# Substitutions in an antibody Fv modelled against Csx16

The target was the CRISPR-associated protein Csx16 from Pseudomonadota.

Target sequence (residues named without a prefix): MTIWLVTRHPGAIEWVARQGIQWDKHAAHLDPCEITAGDTVIGSLPINLAAEICNRGARYFNLSLNLPAHLRGRELDAATLTACEARLEEYIVKKVNS

Starting Fv (heavy chain H: and light chain L:, each numbered sequentially): VH: QVQLVQSGAEVKKPGSSVKVSCKASGGTFFGDSFHWVRQAPGQGLEWIGRILPSSGTTNYNQKFKGRATITADKSTSTAYMELSSLRSEDTAVYYCARKHEINPRSAEYWGQGTLVTVSS VL: QIQLTQSPSSLSASVGDRVTITCSASSSNVRLYWYQQKPGKAPKAWIYYAEHRASGVPSRFSGSGSGTDYTLTISSLQPEDFATYYCQQEDREPSTFGGGTKVEIK

A model of the two together, with the target as the first chain:
Amino acid sequence: MTIWLVTRHPGAIEWVARQGIQWDKHAAHLDPCEITAGDTVIGSLPINLAAEICNRGARYFNLSLNLPAHLRGRELDAATLTACEARLEEYIVKKVNS
Amino acid sequence: QVQLVQSGAEVKKPGSSVKVSCKASGGTFFGDSFHWVRQAPGQGLEWIGRILPSSGTTNYNQKFKGRATITADKSTSTAYMELSSLRSEDTAVYYCARKHEINPRSAEYWGQGTLVTVSS
Amino acid sequence: QIQLTQSPSSLSASVGDRVTITCSASSSNVRLYWYQQKPGKAPKAWIYYAEHRASGVPSRFSGSGSGTDYTLTISSLQPEDFATYYCQQEDREPSTFGGGTKVEIK
């Protein structure tokens, strides 16, 4: 049972750490073949990858934020993520007809 | 170190309400939730509901929906459970438990329990 | 609502015995926990996610299972292990507990 932090953004890593959350492994990109039942994934996955890890029996926590247009495409530090209402939300994602 | 201290024992009449408090020492962690569980004398454990204090999100066992109200004060790290329209069947020890919603390896803490006796 | 059925409801055993307790779920692949409770005390977290010991739980305790069938095993019963053990699921609301298994001195 492994808790994964999947992000390439240093601000996201710092923000998650500021929440008092500890993880076992960090990866810039998800390899879904490494995910097994009972694992937990924290990140901002594309919906197809979130569905795949949920299908493998993992929990998915999305790093969600309210991103104003003037901040799109910018690297955001942890303070800016907090100002954008960054939060972790659990999702069950399922592909229709899978 | 986290400790959970619950309010003291109560004796109530049928039809009244009770509100039990659960104060956590040692602060509030992100992703922590407070669960309420009861145990009637000589019986097993029964889940009442939970609150996630960071968002105020609550979930209830359908058996208690409409009678149980779970709240939290994030600034004092205190959770509350109020049960209305009390009956003799509600006589039980009421426990609070503090759990980490994301990391199951994080320590789980239980209060000492609060005996609520409902009798006429 | 997921029903958890524990078996046996009670058992008598001697120090040093191997003890096995079962928990059967009405739905497959639940997040399963075990709790130890001594008389007059709050439950203690014992096993999480079917097989992982909580901090401070002796290695003589092991959990296993998948699908609908789960077990708690005590490889060599000690005097401090006489207690009631509950399984719990938190996969689907409401969270539910098994009926408990009381382990008593023979």

All structures and effects on binding were computed predictions rather than measurements.

## H:R105→K + L:Y49→V

In the starting design, which served as the first template, H:R105 lay against M1 and formed a salt bridge with D24, while L:Y49 touched M1 and hydrogen-bonded to R59. Due to their replacement by lysine and valine, the predicted interaction was undermined, and the template was kept. No reliable binding pose emerged. Lysine preserves the charge, so the missing guanidinium group or phenolic ring may have mattered.

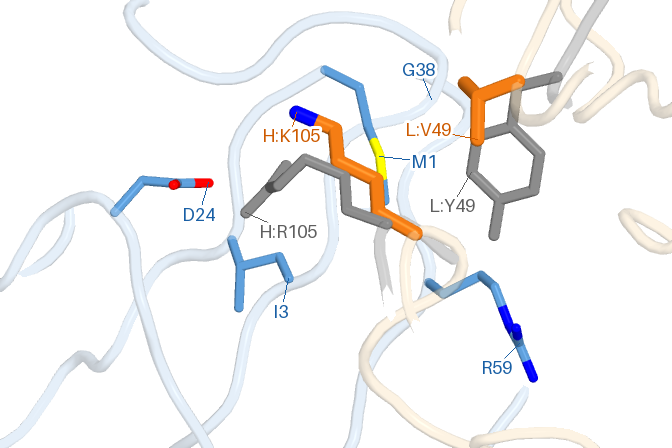
H:R105→K + L:Y49→V near M1, D24 and R59, with old side chains in gray, new ones in orange and target residues in blue. Here and below, any dashes link polar atoms that lie close in one sampled model; a bond that most other predictions lack is treated as absent in the text.

## H:P104→M + L:H52→M

H:P104 and L:H52 both rested on M1. Were the binder to take on methionine at both sites, the model indicated, the result would be a loss of binding. The candidate could not be placed with confidence and was dropped. Proline restricts the backbone, so its removal may have loosened CDR-H3.

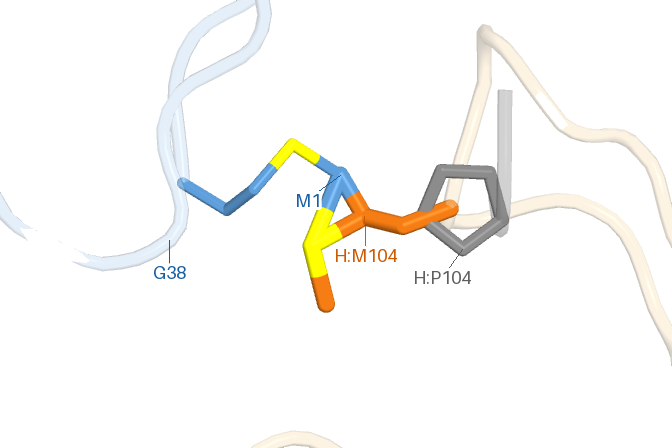
H:P104→M beside M1 and G38.

## H:F30→N + H:N103→H

H:F30 covered Q19, I21 and L88, and H:N103 sat against I3. Here asparagine and histidine, respectively, lowered predicted binding, leaving the template unchanged. The complex was too uncertain to show new contacts, although a small amide would plausibly cover I21 and L88 less well than a phenyl ring.

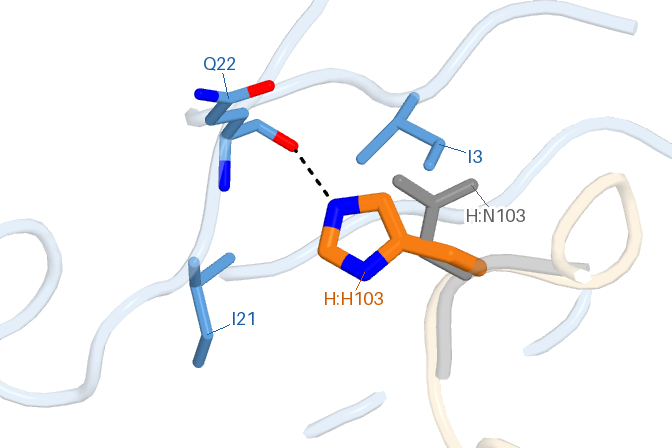
H:N103→H with I3, I21 and Q22.

## H:F30→R + H:R105→Q

This candidate put arginine in place of the ring over Q19, I21 and L88, and glutamine in place of the charged partner of D24. Due to these substitutions, the modelled interaction was weakened, and neither was retained. No dependable pose was found. A charge beside nonpolar residues and a forfeited salt bridge were both possible causes.

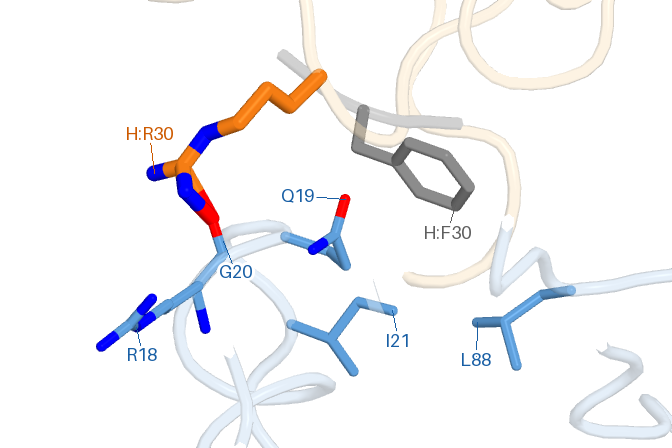
H:F30→R near Q19, I21 and L88.

## H:I102→L + L:Y49→R

H:I102 in CDR-H3 leaned on F61, while L:Y49 in CDR-L2 met M1 and R59. Had the binder taken on leucine and arginine there, the expected result would have been a loss of binding, so the template stood. The binding geometry was unresolved, but the new arginine might have been repelled by R59.

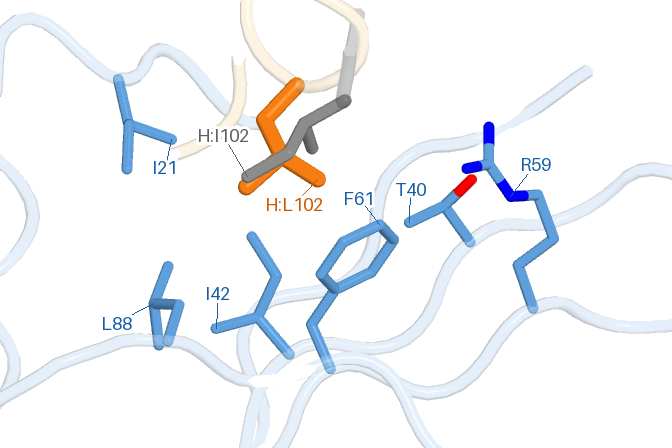
H:I102→L among I21, T40, I42 and F61.

## H:R105→N + L:H52→Y

Both original residues touched M1, and H:R105 also paired with D24. Here asparagine and tyrosine reduced computed binding and were discarded. The model offered no trustworthy arrangement of the complex. Being short and neutral, asparagine could not have reproduced the salt bridge, though the bulkier tyrosine may also have contributed.

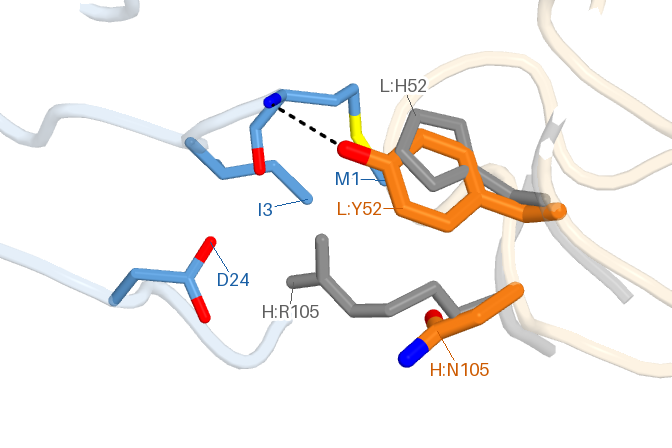
H:R105→N + L:H52→Y around M1, I3 and D24.

## H:G31→Y + H:E101→V

H:G31 in CDR-H1 had no stable contact, and H:E101 in CDR-H3 hydrogen-bonded to R59 through its backbone. Due to the introduction of tyrosine and valine, the predicted interaction was reinforced, and this candidate became the template. H:Y31 now lay across Q19 and I21, while H:V101 kept the backbone bond and also met F61. Added nonpolar packing probably explained the gain, although the share of each substitution was unknown.

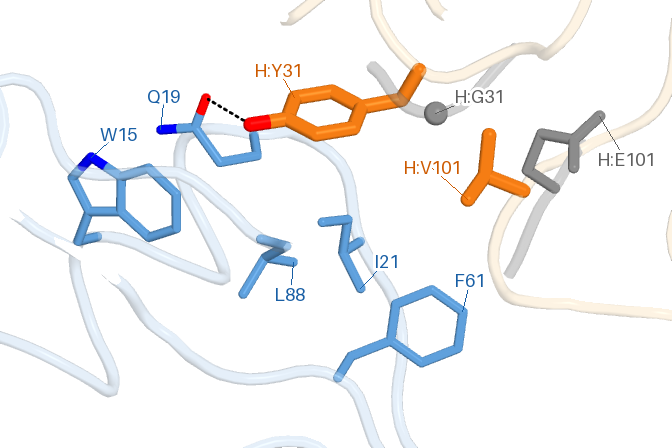
H:G31→Y + H:E101→V with Q19, I21 and F61.

## H:R105→K + L:R92→D

H:R105 engaged M1 and D24, whereas L:R92 in CDR-L3 had no lasting contact. Were the binder to adopt lysine and aspartate there, the prediction ran, binding would weaken. The candidate lacked a credible pose and was set aside. Lysine had again accompanied a loss, suggesting that the shape of arginine mattered beyond its charge, although the charge reversal at L:92 confounded the comparison.

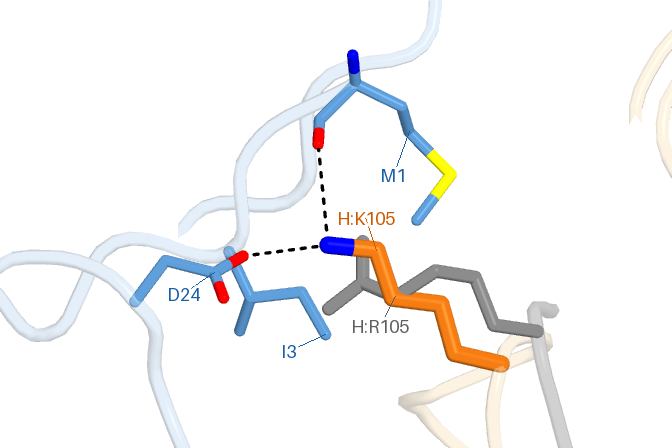
H:R105→K beside M1, I3 and D24.

## H:F30→T + H:S54→Y

In this template H:F30 no longer touched the target consistently, and H:S54 in CDR-H2 also had no steady partner. Here threonine and tyrosine raised predicted binding, and both entered the template. H:T30 stayed unengaged, while H:Y54 brushed L88, E89 and E90. The longer side chain may have extended the interface to this strand, but such faint contacts explained the gain only in part.

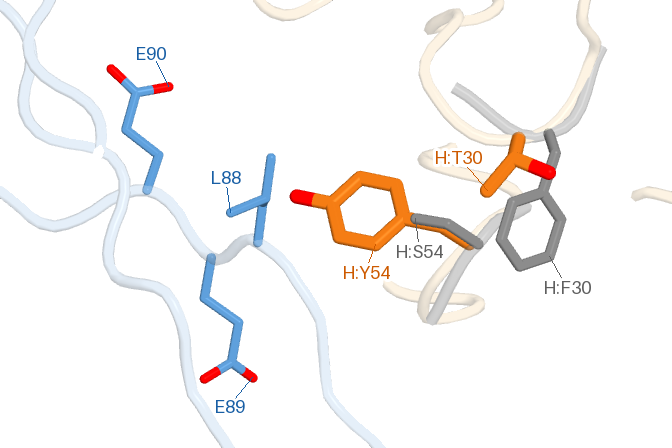
H:F30→T + H:S54→Y with L88, E89 and E90.

## H:Y54→N + L:Y48→A

H:Y54 grazed the strand from L88 to E90, and the framework residue L:Y48 rested on M1. Due to the exchange of these rings for asparagine and alanine, the computed interaction was undermined, so both tyrosines stayed. Neither smaller residue maintained contact with the target. H:I102 gained packing against L88, apparently too little to compensate.

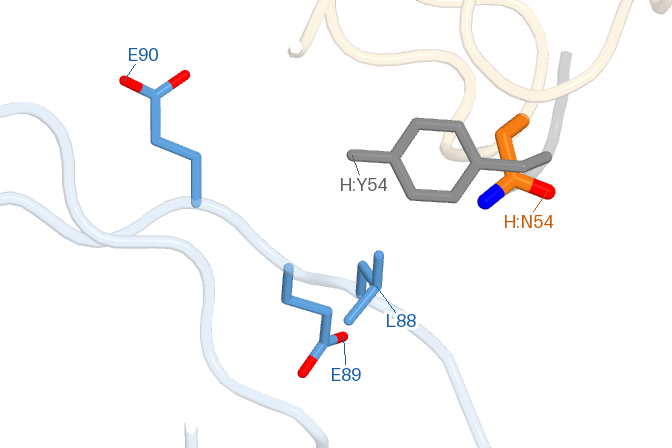
H:Y54→N near L88, E89 and E90.

## H:Y31→Q + H:I102→L + L:R92→I

H:Y31 by now covered Q19, I21 and L88 and hydrogen-bonded to the L88 backbone. H:I102 met I21 and F61, and L:R92 skimmed I92. Had the binder taken on glutamine, leucine and isoleucine, respectively, the result would have been a predicted loss of binding, and the template was therefore retained.

H:Q31 only grazed Q19 and I21, and L:I92 made no stable contact. H:L102 additionally reached I3, T40 and I42, and H:Y54 bonded to the L88 backbone. These gains did not suffice, perhaps because the ring at H:31 was worth more.

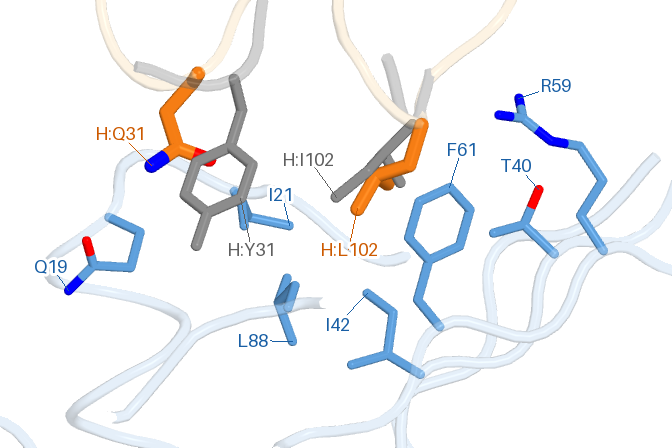
H:Y31→Q + H:I102→L among Q19, I21, I42, F61 and L88.

## H:Y31→Q + H:P104→S

Glutamine again replaced the tyrosine over Q19, I21 and L88, while serine replaced the proline on M1. Here the pair lowered modelled binding sharply and was rejected. No pose could be trusted. Losing an aromatic contact while making CDR-H3 more flexible may have weakened separate parts of the interface at once.

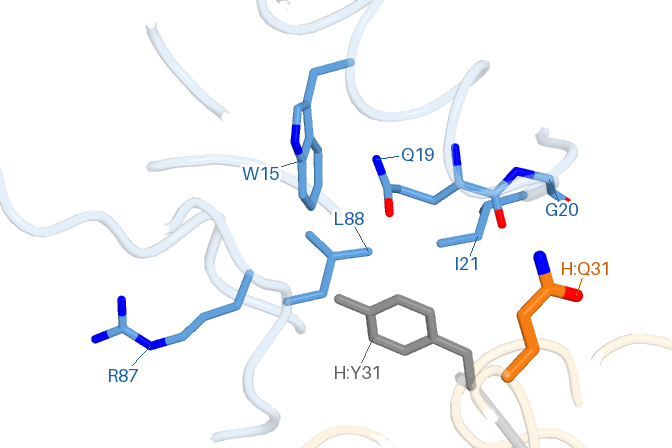
H:Y31→Q, laid onto the template's pose, with Q19, I21 and L88.

## H:R105→F + L:Y49→N

H:R105 lay along M1, hydrogen-bonded to its backbone and paired with D24, while L:Y49 covered M1 and G38. Due to the switch to phenylalanine and asparagine, the predicted interaction was severely undermined, and the template remained. The Fv had no well-defined placement. Phenylalanine could supply none of the polar bonds of arginine, and asparagine offered less surface than tyrosine, which probably loosened the hold around M1.

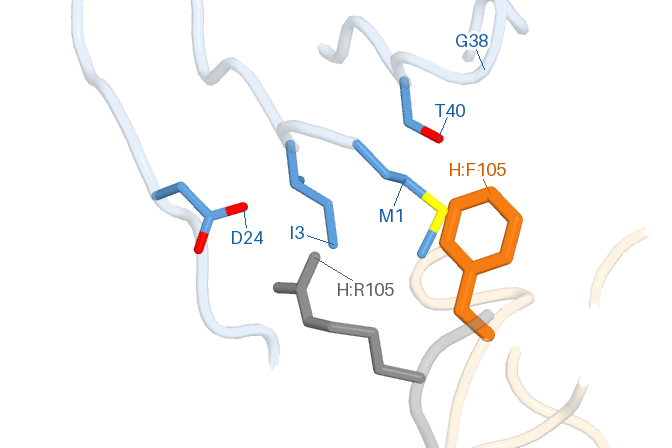
H:R105→F near M1, I3 and D24.

## H:Y31→N + H:V101→I

H:Y31 spanned Q19, I21 and L88, and H:V101 engaged R59 and F61. Were the binder to carry asparagine and isoleucine instead, the calculation showed, the result would be a large loss of binding. Neither was carried forward. H:I101 preserved the contacts of valine, whereas H:N31 made only a hydrogen bond to the Q19 backbone. The lost tyrosine thus seemed the likelier cause, although it was not tested alone.

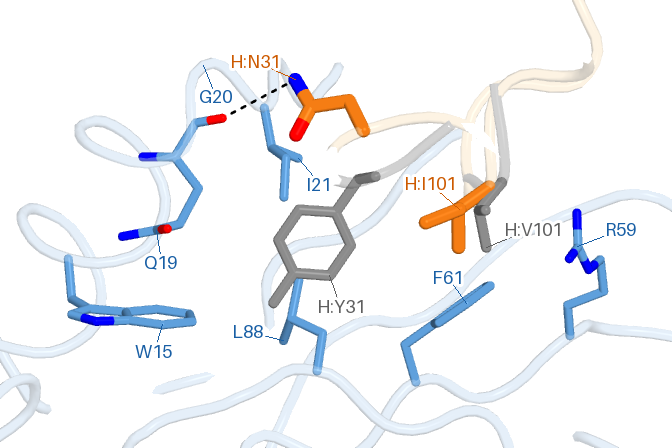
H:Y31→N + H:V101→I with Q19, I21, R59, F61 and L88.

## H:N103→D + L:D91→Y + L:R92→G

H:N103 sat against I3. In CDR-L3, L:D91 had no steady partner and L:R92 only skimmed the target's I92. Here aspartate, tyrosine and glycine, respectively, raised predicted binding, and the candidate became the template.

H:D103 still met I3, L:Y91 settled against I92, and L:G92 remained in marginal contact with it. Elsewhere, H:Y54 hydrogen-bonded to the L88 backbone, the H:I102 backbone bonded to R59, and L:R31 formed a salt bridge with E90. New aromatic packing and a small adjustment of the loops may have acted together, but no substitution could be credited individually.

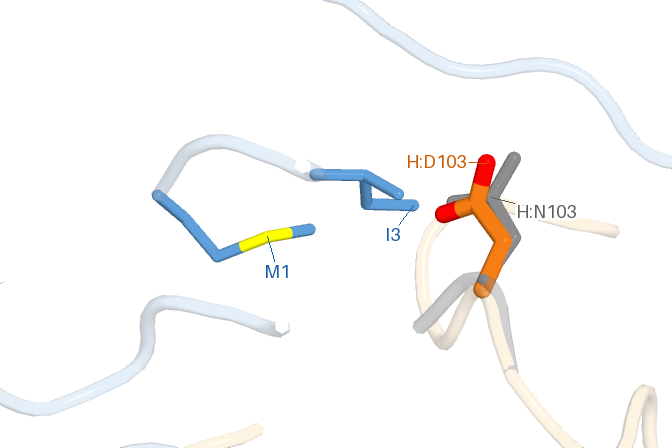
H:N103→D beside M1 and I3.

## H:T57→D + H:V101→L + L:E93→G

H:T57 and L:E93 had no persistent contacts, while H:V101 touched F61 and bonded to R59 through its backbone. With aspartate at H:57, leucine at H:101 and glycine at L:93, the modelled interaction was essentially undisturbed, and the template was kept. H:L101 reproduced the contacts of valine and the other two sites stayed unengaged, which may explain the similar result despite the loss of the backbone bond from H:I102 to R59.

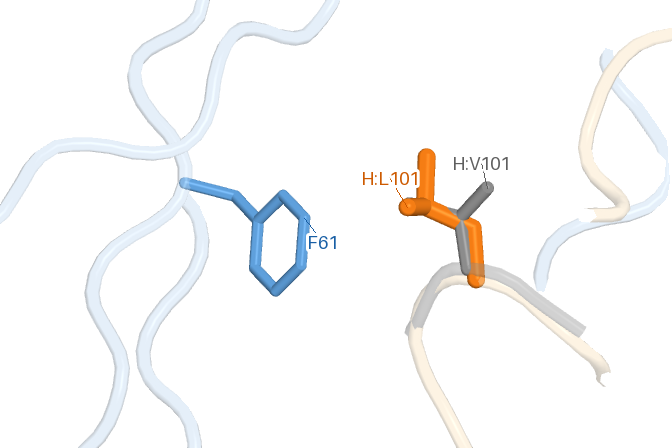
H:V101→L next to F61.

## The resulting design

The best design combined H:F30→T + H:G31→Y + H:S54→Y + H:E101→V + H:N103→D + L:D91→Y + L:R92→G. Its predicted binding was far better than that of the starting Fv, and its interface was modelled with confidence.

Final sequence: VH: QVQLVQSGAEVKKPGSSVKVSCKASGGTFTYDSFHWVRQAPGQGLEWIGRILPYSGTTNYNQKFKGRATITADKSTSTAYMELSSLRSEDTAVYYCARKHVIDPRSAEYWGQGTLVTVSS VL: QIQLTQSPSSLSASVGDRVTITCSASSSNVRLYWYQQKPGKAPKAWIYYAEHRASGVPSRFSGSGSGTDYTLTISSLQPEDFATYYCQQEYGEPSTFGGGTKVEIK

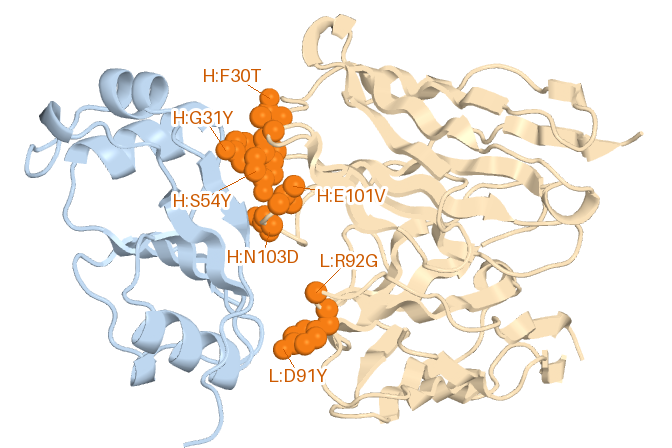
The whole final complex, with the target in pale blue, the binder in pale orange and side chains that differ from the start as orange spheres.

## What the predictions favored against Csx16

Because substitutions always came in groups, preferences at single positions remained inferences. The predictions favored tyrosines on the target's nonpolar surface: H:Y31 over Q19, I21 and L88, H:Y54 against L88, and L:Y91 on I92. The two heavy-chain tyrosines also hydrogen-bonded to the L88 backbone.

In CDR-H3, they favored aliphatic side chains beside F61, namely valine or leucine at H:101 and isoleucine at H:102, with the loop backbone bonding to R59. H:D103 rested on I3, as asparagine had. Around M1, the preferred arrangement kept H:P104, L:Y49 and H:R105, whose salt bridge to D24 was complemented by that of L:R31 to E90.

The changes to avoid were those that consistently accompanied weaker predicted binding: replacing H:R105, even with lysine; replacing H:P104, L:Y49 or L:H52; putting leucine at H:102; and exchanging H:Y31 for a smaller amide. All three predicted gains instead included a tyrosine placed where the previous residue had no stable contact with the target.